Q: The target is a winged helix-turn-helix DNA-binding protein from Anaerotignum lactatifermentans: MIAVKENRQSLEQKIVELVSEYQALKIEQVEKYFGLPSETMAKAFRKLVKKGRISLDQEAGIIRAAKDIREDMKLIRSFWLVLDFLDDCDYHGAAHFPLMLEMYRSGSVYSVFYCMEGDELVICRSIQPLQQSICFQPIVLLEDQAQIEKMSELNAVFCTVEEHGEVAYFTYES

The starting design is a 66-residue minibinder: MYLIVIKPYSPETGQLKAKYEVEVPVEEETEEEERALVRIGEAIADALEELGFDPVVKILKIKTPN

Co-folded model of the target and the binder:
Amino acid sequence: MIAVKENRQSLEQKIVELVSEYQALKIEQVEKYFGLPSETMAKAFRKLVKKGRISLDQEAGIIRAAKDIREDMKLIRSFWLVLDFLDDCDYHGAAHFPLMLEMYRSGSVYSVFYCMEGDELVICRSIQPLQQSICFQPIVLLEDQAQIEKMSELNAVFCTVEEHGEVAYFTYES
Amino acid sequence: MYLIVIKPYSPETGQLKAKYEVEVPVEEETEEEERALVRIGEAIADALEELGFDPVVKILKIKTPN
């Protein structure tokens, strides 16, 4: 990675940038992303809320770029993968349909898809045209490990994520 | 291949205003090509600053499959 232009930014600015990239994230995900003391994070969040630059929903445990943002829980669940690979990740960002997000690691592109139960065929059909793309490495986040049986012909890494972010990965042996 | 990532931010709110990702396929990844891409990235950043944005510009070097 070559940083042509990169701003020296306060913690507050880095939080706004992260949250505006994904529009909404869990408060605990943002805390884990920065890995700073809880008191430091809480002070930064309070300042940003006072300035109107983010919105905290403590009951839902969600931080939003703006109060009226409707969170995408599929993207939020997918962000746990970013946290799992963060130290090795040169760049990550929200993506457009059919992807949730992309991660750029060590010269490779990892494309994250979210597969709802019942969507297995749709996801497989979304990935197949992209498989000839340069450096395409699909990761399919599942709602249930049993979905893999319906996707066994797909050459991808499959994973599941628990409520608080523990990710389990599966690869098929061909 | 190279990917140029361009992210203009609002200097007033700090929020991301847009995101542009430009794929640049090259036959060879040479120092000459990288220097040219850096110059292009710098020109884009300068233009965005003139338009009143706070830009971030990065170039990712992506390995092509053999």

Where do they meet?

A: The binder's third strand pairs with the target's N-terminal strand, around Ile2 to Lys5. The binder's sheet covers target Tyr91 and Tyr104, and a loop reaches the target helix carrying Val16, Ser20 and Glu21. Nothing here is measured: structures and outcomes alike are a model's predictions. Each variant is compared with the parent sequence, the best design up to that point.

Q: What happens with Gln15 to Trp and Val57 to Trp in the binder?

A: The pair is predicted to destabilize the complex. Loop residue Gln15 normally hydrogen-bonds to the backbone of target Arg53 and Ala65, while binder Val57 pairs with target Val4 and Lys5. The variant cannot be placed reliably, perhaps because one or both large rings don't fit.

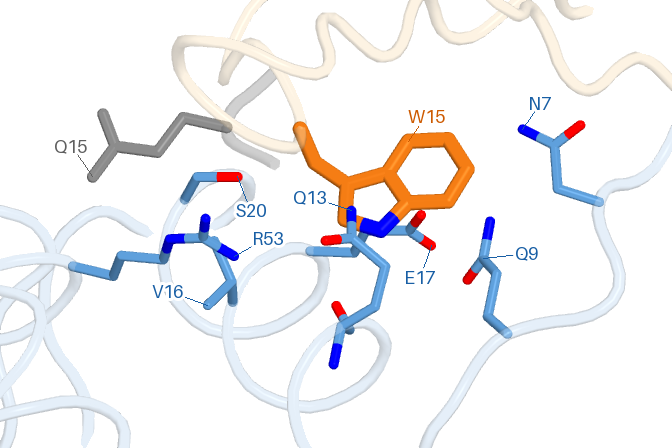
Gln15 to Trp overlaid on the parent's pose, with the old side chain gray, the new one orange and target residues, including Val16, Ser20 and Arg53, blue. Throughout, dashed lines are the polar contacts of just the one model drawn; some don't hold up in repeat predictions, and the text doesn't count them.

Q: And Leu16 to Lys with Glu34 to Gln?

A: This is expected to be a weaker binder. Leu16, in the loop, rests against target Glu21, and Glu34, in the binder's helix, grazes target Ile2. Lysine might seem suited to a neighbouring glutamate, but no dependable docking emerges, leaving the cause unclear.

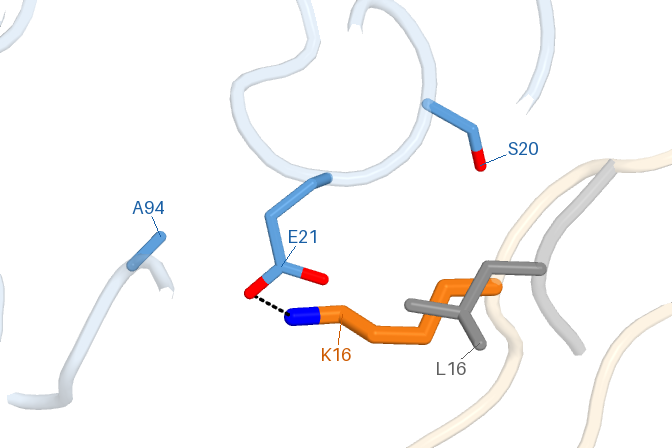
Leu16 to Lys, beside target Ser20, Glu21 and Ala94.

Q: What about Gln15 to His with Leu60 to Tyr?

A: Together they are predicted to stabilize the complex, and both enter the parent sequence. His15 keeps the hydrogen bond to target Arg53 and lies against target Val16, Ser20 and Ala65. On the third strand, Tyr60 retains leucine's contacts with target Met1, Tyr91 and Tyr104 and adds Asp90. Its ring may cover this aromatic patch better, though either edit could supply the gain.

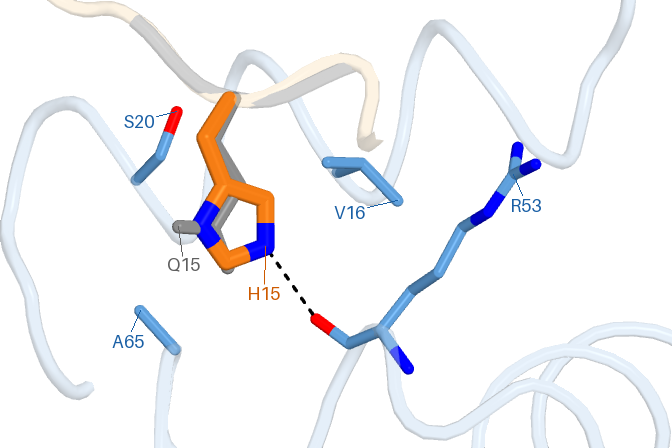
Gln15 to His, among target Val16, Ser20, Arg53 and Ala65.

Q: How does His15 to Asn compare?

A: It is predicted to be harmless but no better, so histidine stays. Asparagine hydrogen-bonds to target Arg53 without the ring's packing, and binder Lys7 switches its salt bridge from target Glu21 to Glu17. A smaller polar residue seems adequate here.

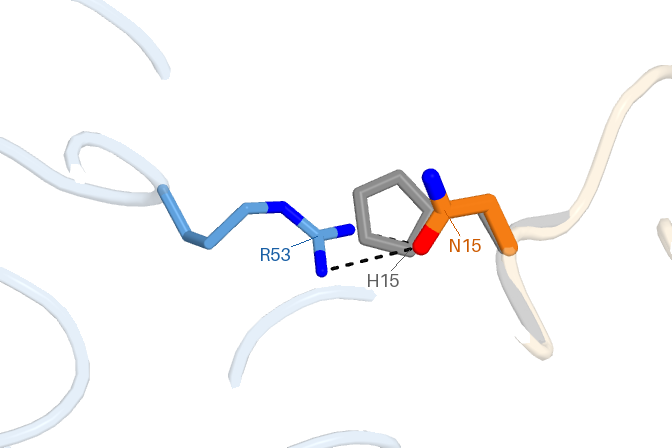
His15 to Asn near target Arg53, with the parent overlaid on the new pose.

Q: What do Glu21 to Leu and Glu42 to Leu do in the binder?

A: They are predicted to be harmful. On the second strand, Leu21 cannot make glutamate's hydrogen bond to target Tyr91 and hardly reaches the target. In the helix, Leu42 meets target Val4 as before. The lost polar contact is a plausible cause, although binder Ile62 also leaves target Val109.

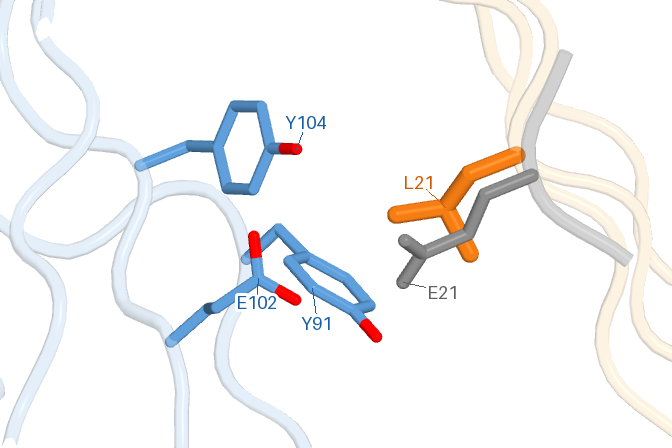
Binder Glu21 to Leu, facing target Tyr91, Glu102 and Tyr104.

Q: And binder Glu21 to Gln with Glu33 to Val?

A: This variant is expected to be a stronger binder and becomes the parent sequence. Glutamine removes a negative charge near target Glu102 and hydrogen-bonds to target Tyr104 as well as Tyr91. Relieving repulsion while staying polar is the likely benefit. Helix position 33 makes no lasting contact either way, but its contribution isn't separated out.

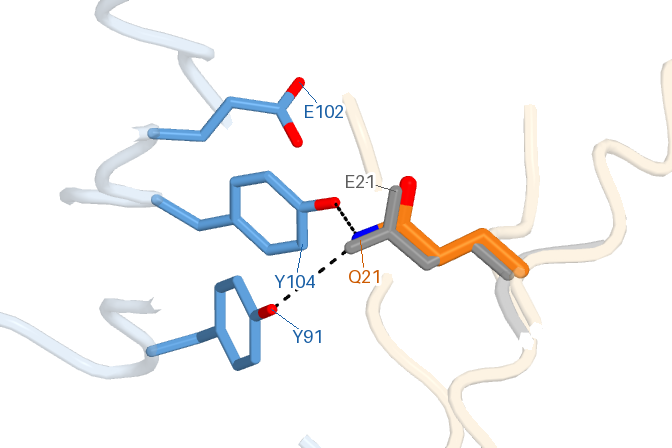
Binder Glu21 to Gln, with target Tyr91, Glu102 and Tyr104.

Q: What comes of Lys7 to Asn with Lys63 to Gln?

A: They are predicted to destabilize the complex greatly. On the first strand, Asn7 loses lysine's salt bridge to target Glu21. Near the binder's C-terminus, Gln63 keeps the backbone bond to target Gly107 but drops the hydrogen bond to target Ser106. Either loss could matter.

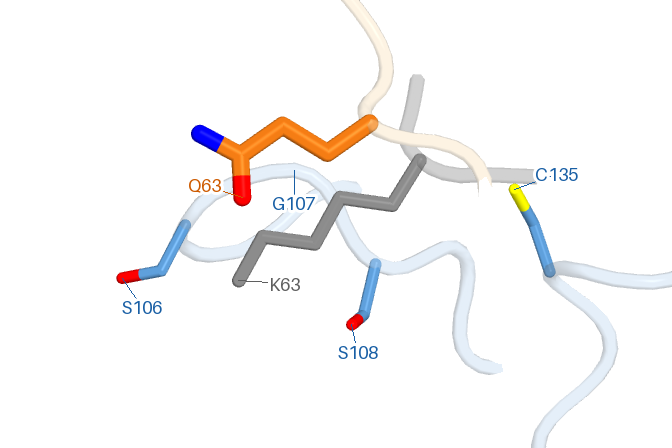
Lys63 to Gln, near target Ser106, Gly107 and Ser108.

Q: Does Val56 to Ser change anything?

A: It is predicted to be neutral and isn't kept. Either side chain at this third-strand position only brushes target Lys5 and Asn7, so little seems to be at stake.

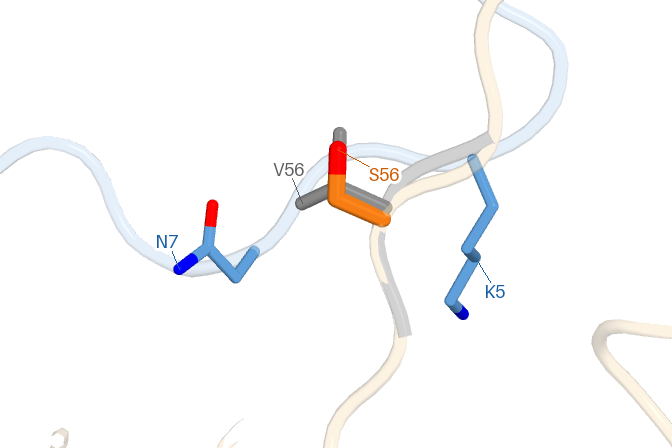
Val56 to Ser, beside target Lys5 and Asn7.

Q: How about Leu16 to Gln with Lys58 to Phe?

A: A much weaker binder is expected. Gln16 loses the backbone hydrogen bond to target Ser20 and the contact with target Glu21. On the third strand, Phe58 trades target Glu6 for Gln9 and Glu17. The whole binder shifts, and its Glu12 loses a bond to target Arg53, so the new contacts apparently don't repay the disturbed loop.

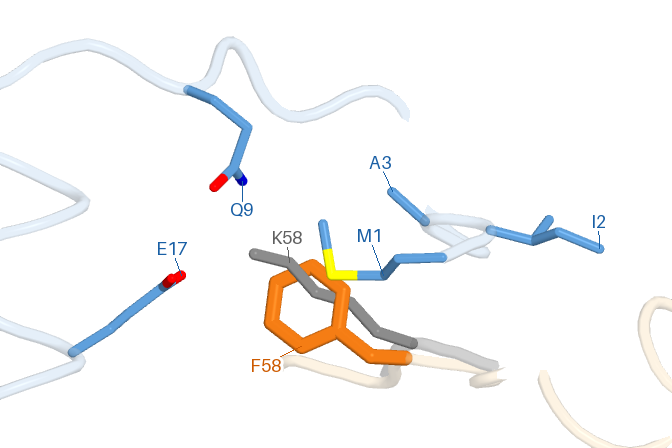
Lys58 to Phe near target Met1, Ala3, Gln9 and Glu17, with the parent overlaid on the new pose.

Q: And Pro55 to Gln?

A: It is predicted to be harmful. Both residues only skim target Lys5, but neighbouring binder Asp54 loses its hydrogen bond to target Asn7. Proline restricts the backbone, so it may help shape this end of the third strand.

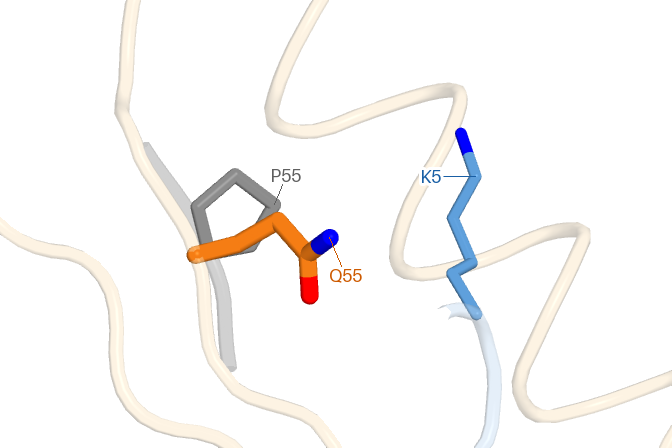
Pro55 to Gln beside target Lys5, with the parent overlaid on the new pose.

Q: What about Lys58 to Val with Tyr60 to Leu?

A: The combination is predicted to destabilize the complex. Val58 keeps target Met1 but no longer reaches Ala3 or Glu6, and Leu60 gives up target Asp90. Binder Lys19 and Gln21 also lose hydrogen bonds to target Tyr91. The shorter side chains probably cover too little of the site.

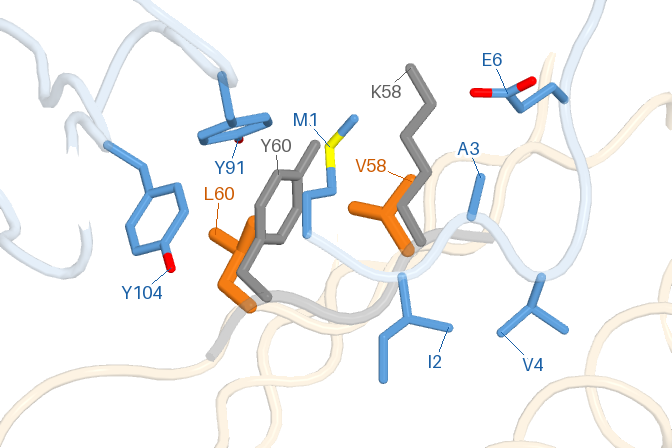
Tyr60 to Leu and Lys58 to Val, with target Met1, Ala3, Glu6, Tyr91 and Tyr104.

Q: What does Gly14 to Thr do?

A: It is predicted to be very harmful. This loop glycine sits lightly against target Val16, Glu17 and Ser20, and with threonine no reliable arrangement is found. A branched side chain may crowd the helix or prevent a turn that glycine allows.

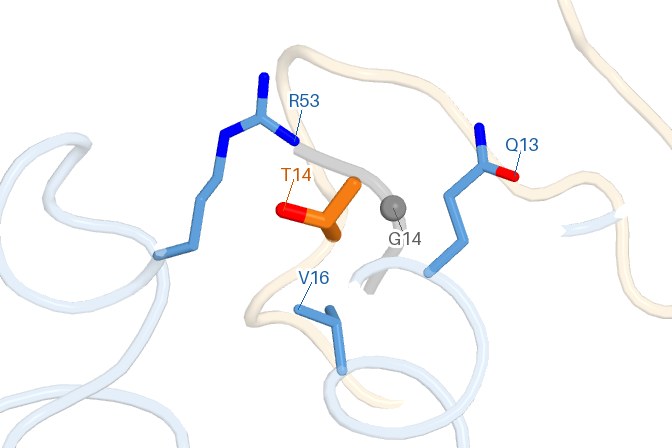
Gly14 to Thr, near target Gln13, Val16 and Arg53.

Q: And Tyr60 to Asp?

A: This is expected to be a far weaker binder. Tyrosine spans target Met1, Asp90, Tyr91 and Tyr104, whereas the variant has no convincing docked structure. Aspartate removes the ring and would put a negative charge near target Asp90, both plausible penalties.

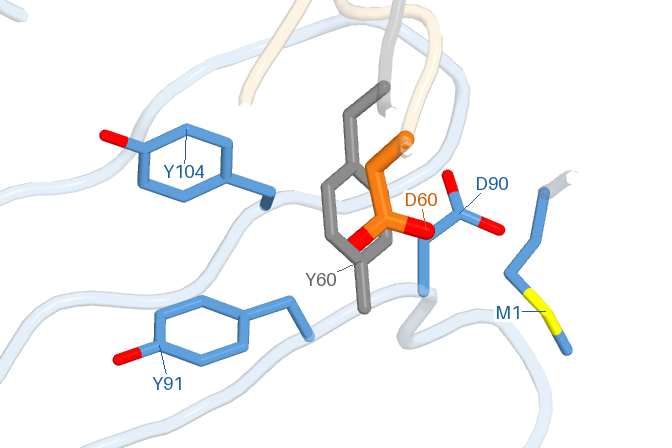
Tyr60 to Asp, among target Met1, Asp90, Tyr91 and Tyr104.

Q: How does Val5 to Tyr fare alongside Tyr60 to Leu?

A: The pair is predicted to destabilize the complex severely. Val5, on the first strand, lies just within reach of target Tyr91 and Tyr104, and the variant's placement is uncertain. Since other designs with Leu60 do dock, crowding by Tyr5 is a reasonable suspicion, though it isn't tested alone.

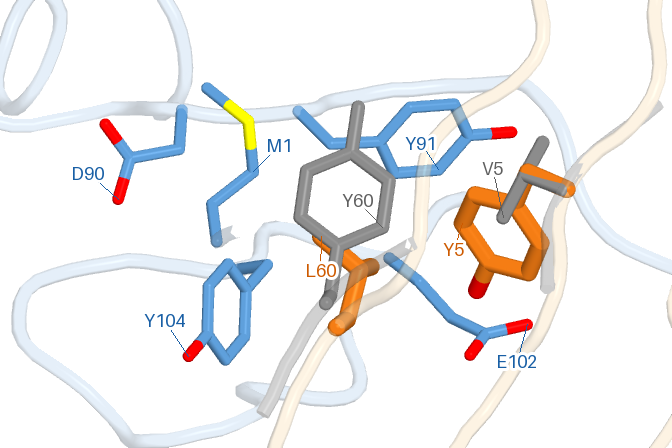
Tyr60 to Leu and Val5 to Tyr, with target Met1, Asp90, Tyr91 and Tyr104.

Q: What about Leu3 to Val?

A: It is predicted to be very helpful, and Val3 joins the parent sequence. Like leucine, it touches target Tyr104. Binder Met1 gains target Ile134, binder Pro65 replaces Ile62 against target Cys135, and binder Gln21 loses its bond to target Tyr91. Valine suits strands and may let the sheet settle better, but these small changes don't explain so large a gain.

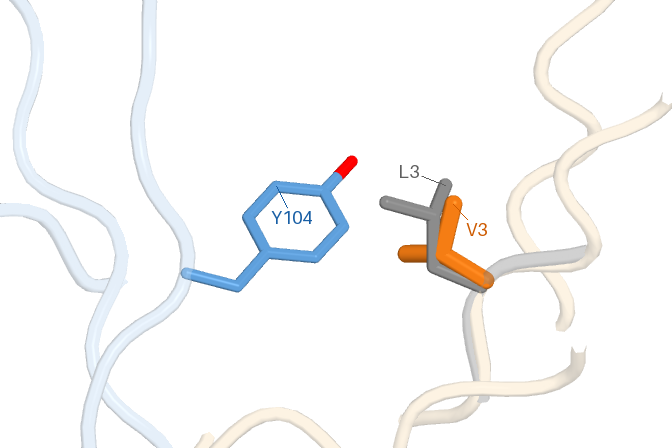
Leu3 to Val, against target Tyr104.

Q: And Glu23 to Tyr?

A: Predicted stability is about unchanged, so Glu23 stays. The second-strand tyrosine leans on target Ile134, but binder Met1 loses that same contact, suggesting an even exchange.

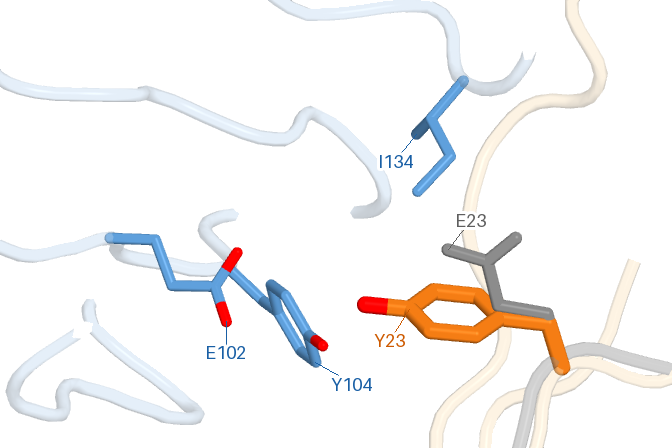
Glu23 to Tyr, near target Glu102, Tyr104 and Ile134.

Q: What follows from His15 to Phe with Lys61 to Gln?

A: They are predicted to be strongly harmful. Phe15 touches target Gln13, Val16, Leu48 and Arg53, but its ring cannot hydrogen-bond. Binder Glu12 and Leu16 also lose their backbone bonds to target Arg53 and Ser20. Position 61, on the third strand, only grazes target Gly107 either way, so the loop is the likelier cause.

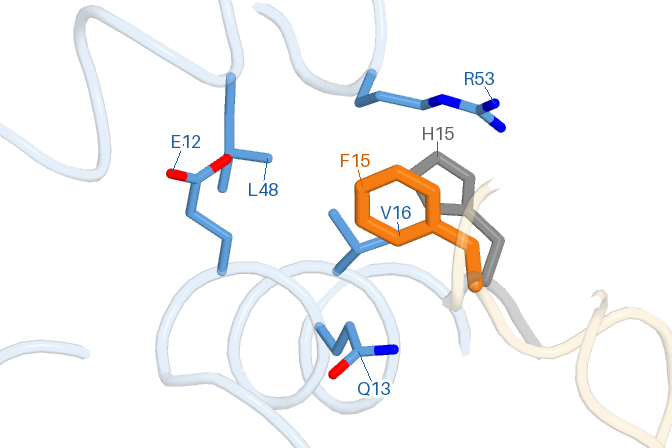
His15 to Phe near target Gln13, Val16, Leu48 and Arg53, with the parent overlaid on the new pose.

Q: How about Asp54 to Glu with Lys61 to Arg?

A: These third-strand edits are predicted to be harmless, with no gain to carry forward. Both preserve charge. Glu54 loses the hydrogen bond to target Asn7, which suggests that bond is dispensable, and Arg61 remains at the margin by target Gly107.

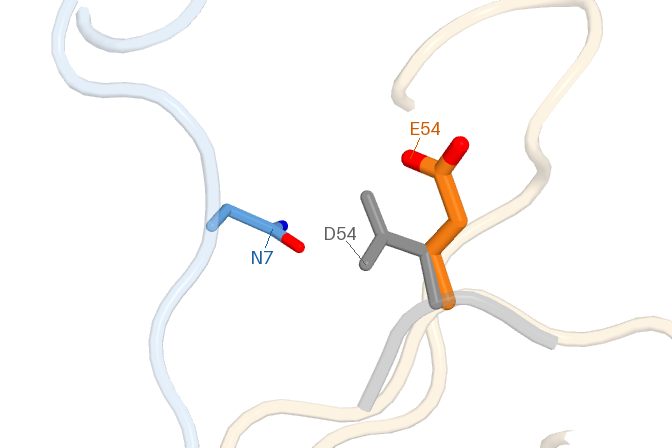
Asp54 to Glu, beside target Asn7.

Q: And Val57 to Ile with Tyr60 to Leu?

A: The result is expected to be a much weaker binder. Ile57 preserves the pairing with target Val4 and Lys5, but Leu60 loses target Asp90, and binder Val3 and Gln21 both disengage from target Tyr104. The sheet seems less well seated, though the two edits' shares can't be separated.

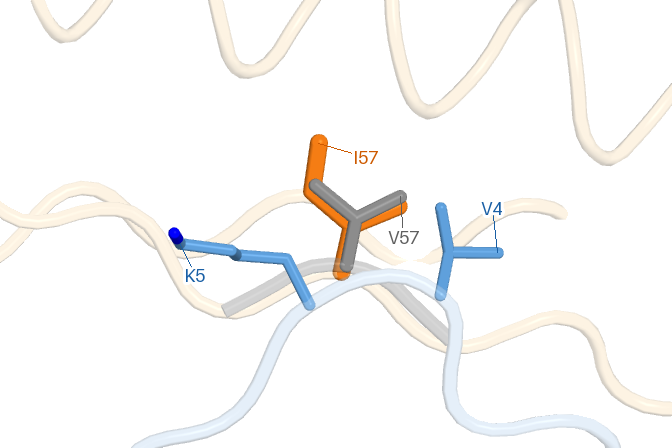
Val57 to Ile, against target Val4 and Lys5.

Q: Which design comes out best overall?

A: The one carrying Leu3 to Val, Gln15 to His, Glu21 to Gln, Glu33 to Val and Leu60 to Tyr: MYVIVIKPYSPETGHLKAKYQVEVPVEEETEEVERALVRIGEAIADALEELGFDPVVKIYKIKTPN

It is expected to be a far stronger binder than the start, and its interface is modelled with confidence.

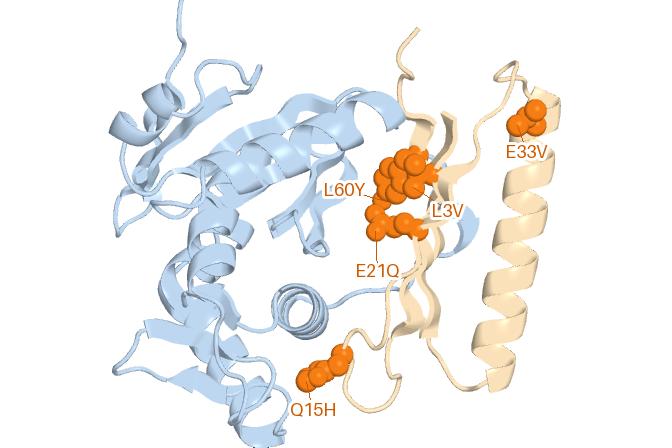
The final complex, with the target pale blue, the binder pale orange and side chains that differ from the start as orange spheres.

Q: What does this target want from a binder?

A: The predictions favor a strand that pairs with the target's N-terminus through the backbones of binder Val57 and Ile59, with long Lys58 between them. Over target Tyr91 and Tyr104, they favor aromatic Tyr60, compact valines at binder positions 3 and 5, and a neutral hydrogen-bonding residue at binder position 21, beside target Glu102.

In the binder's loop, they favor glycine at 14, a polar residue such as histidine or asparagine at 15 to bond with target Arg53, and leucine at 16. Binder Pro55 is worth keeping, as are Lys7 and Lys63, though those lysines are only tested together.

They disfavor aspartate at binder position 60 and threonine at 14. Judging from paired edits, they also disfavor large hydrophobic rings at 15, leucine at 21 or 60, and added bulk at 5 or 57.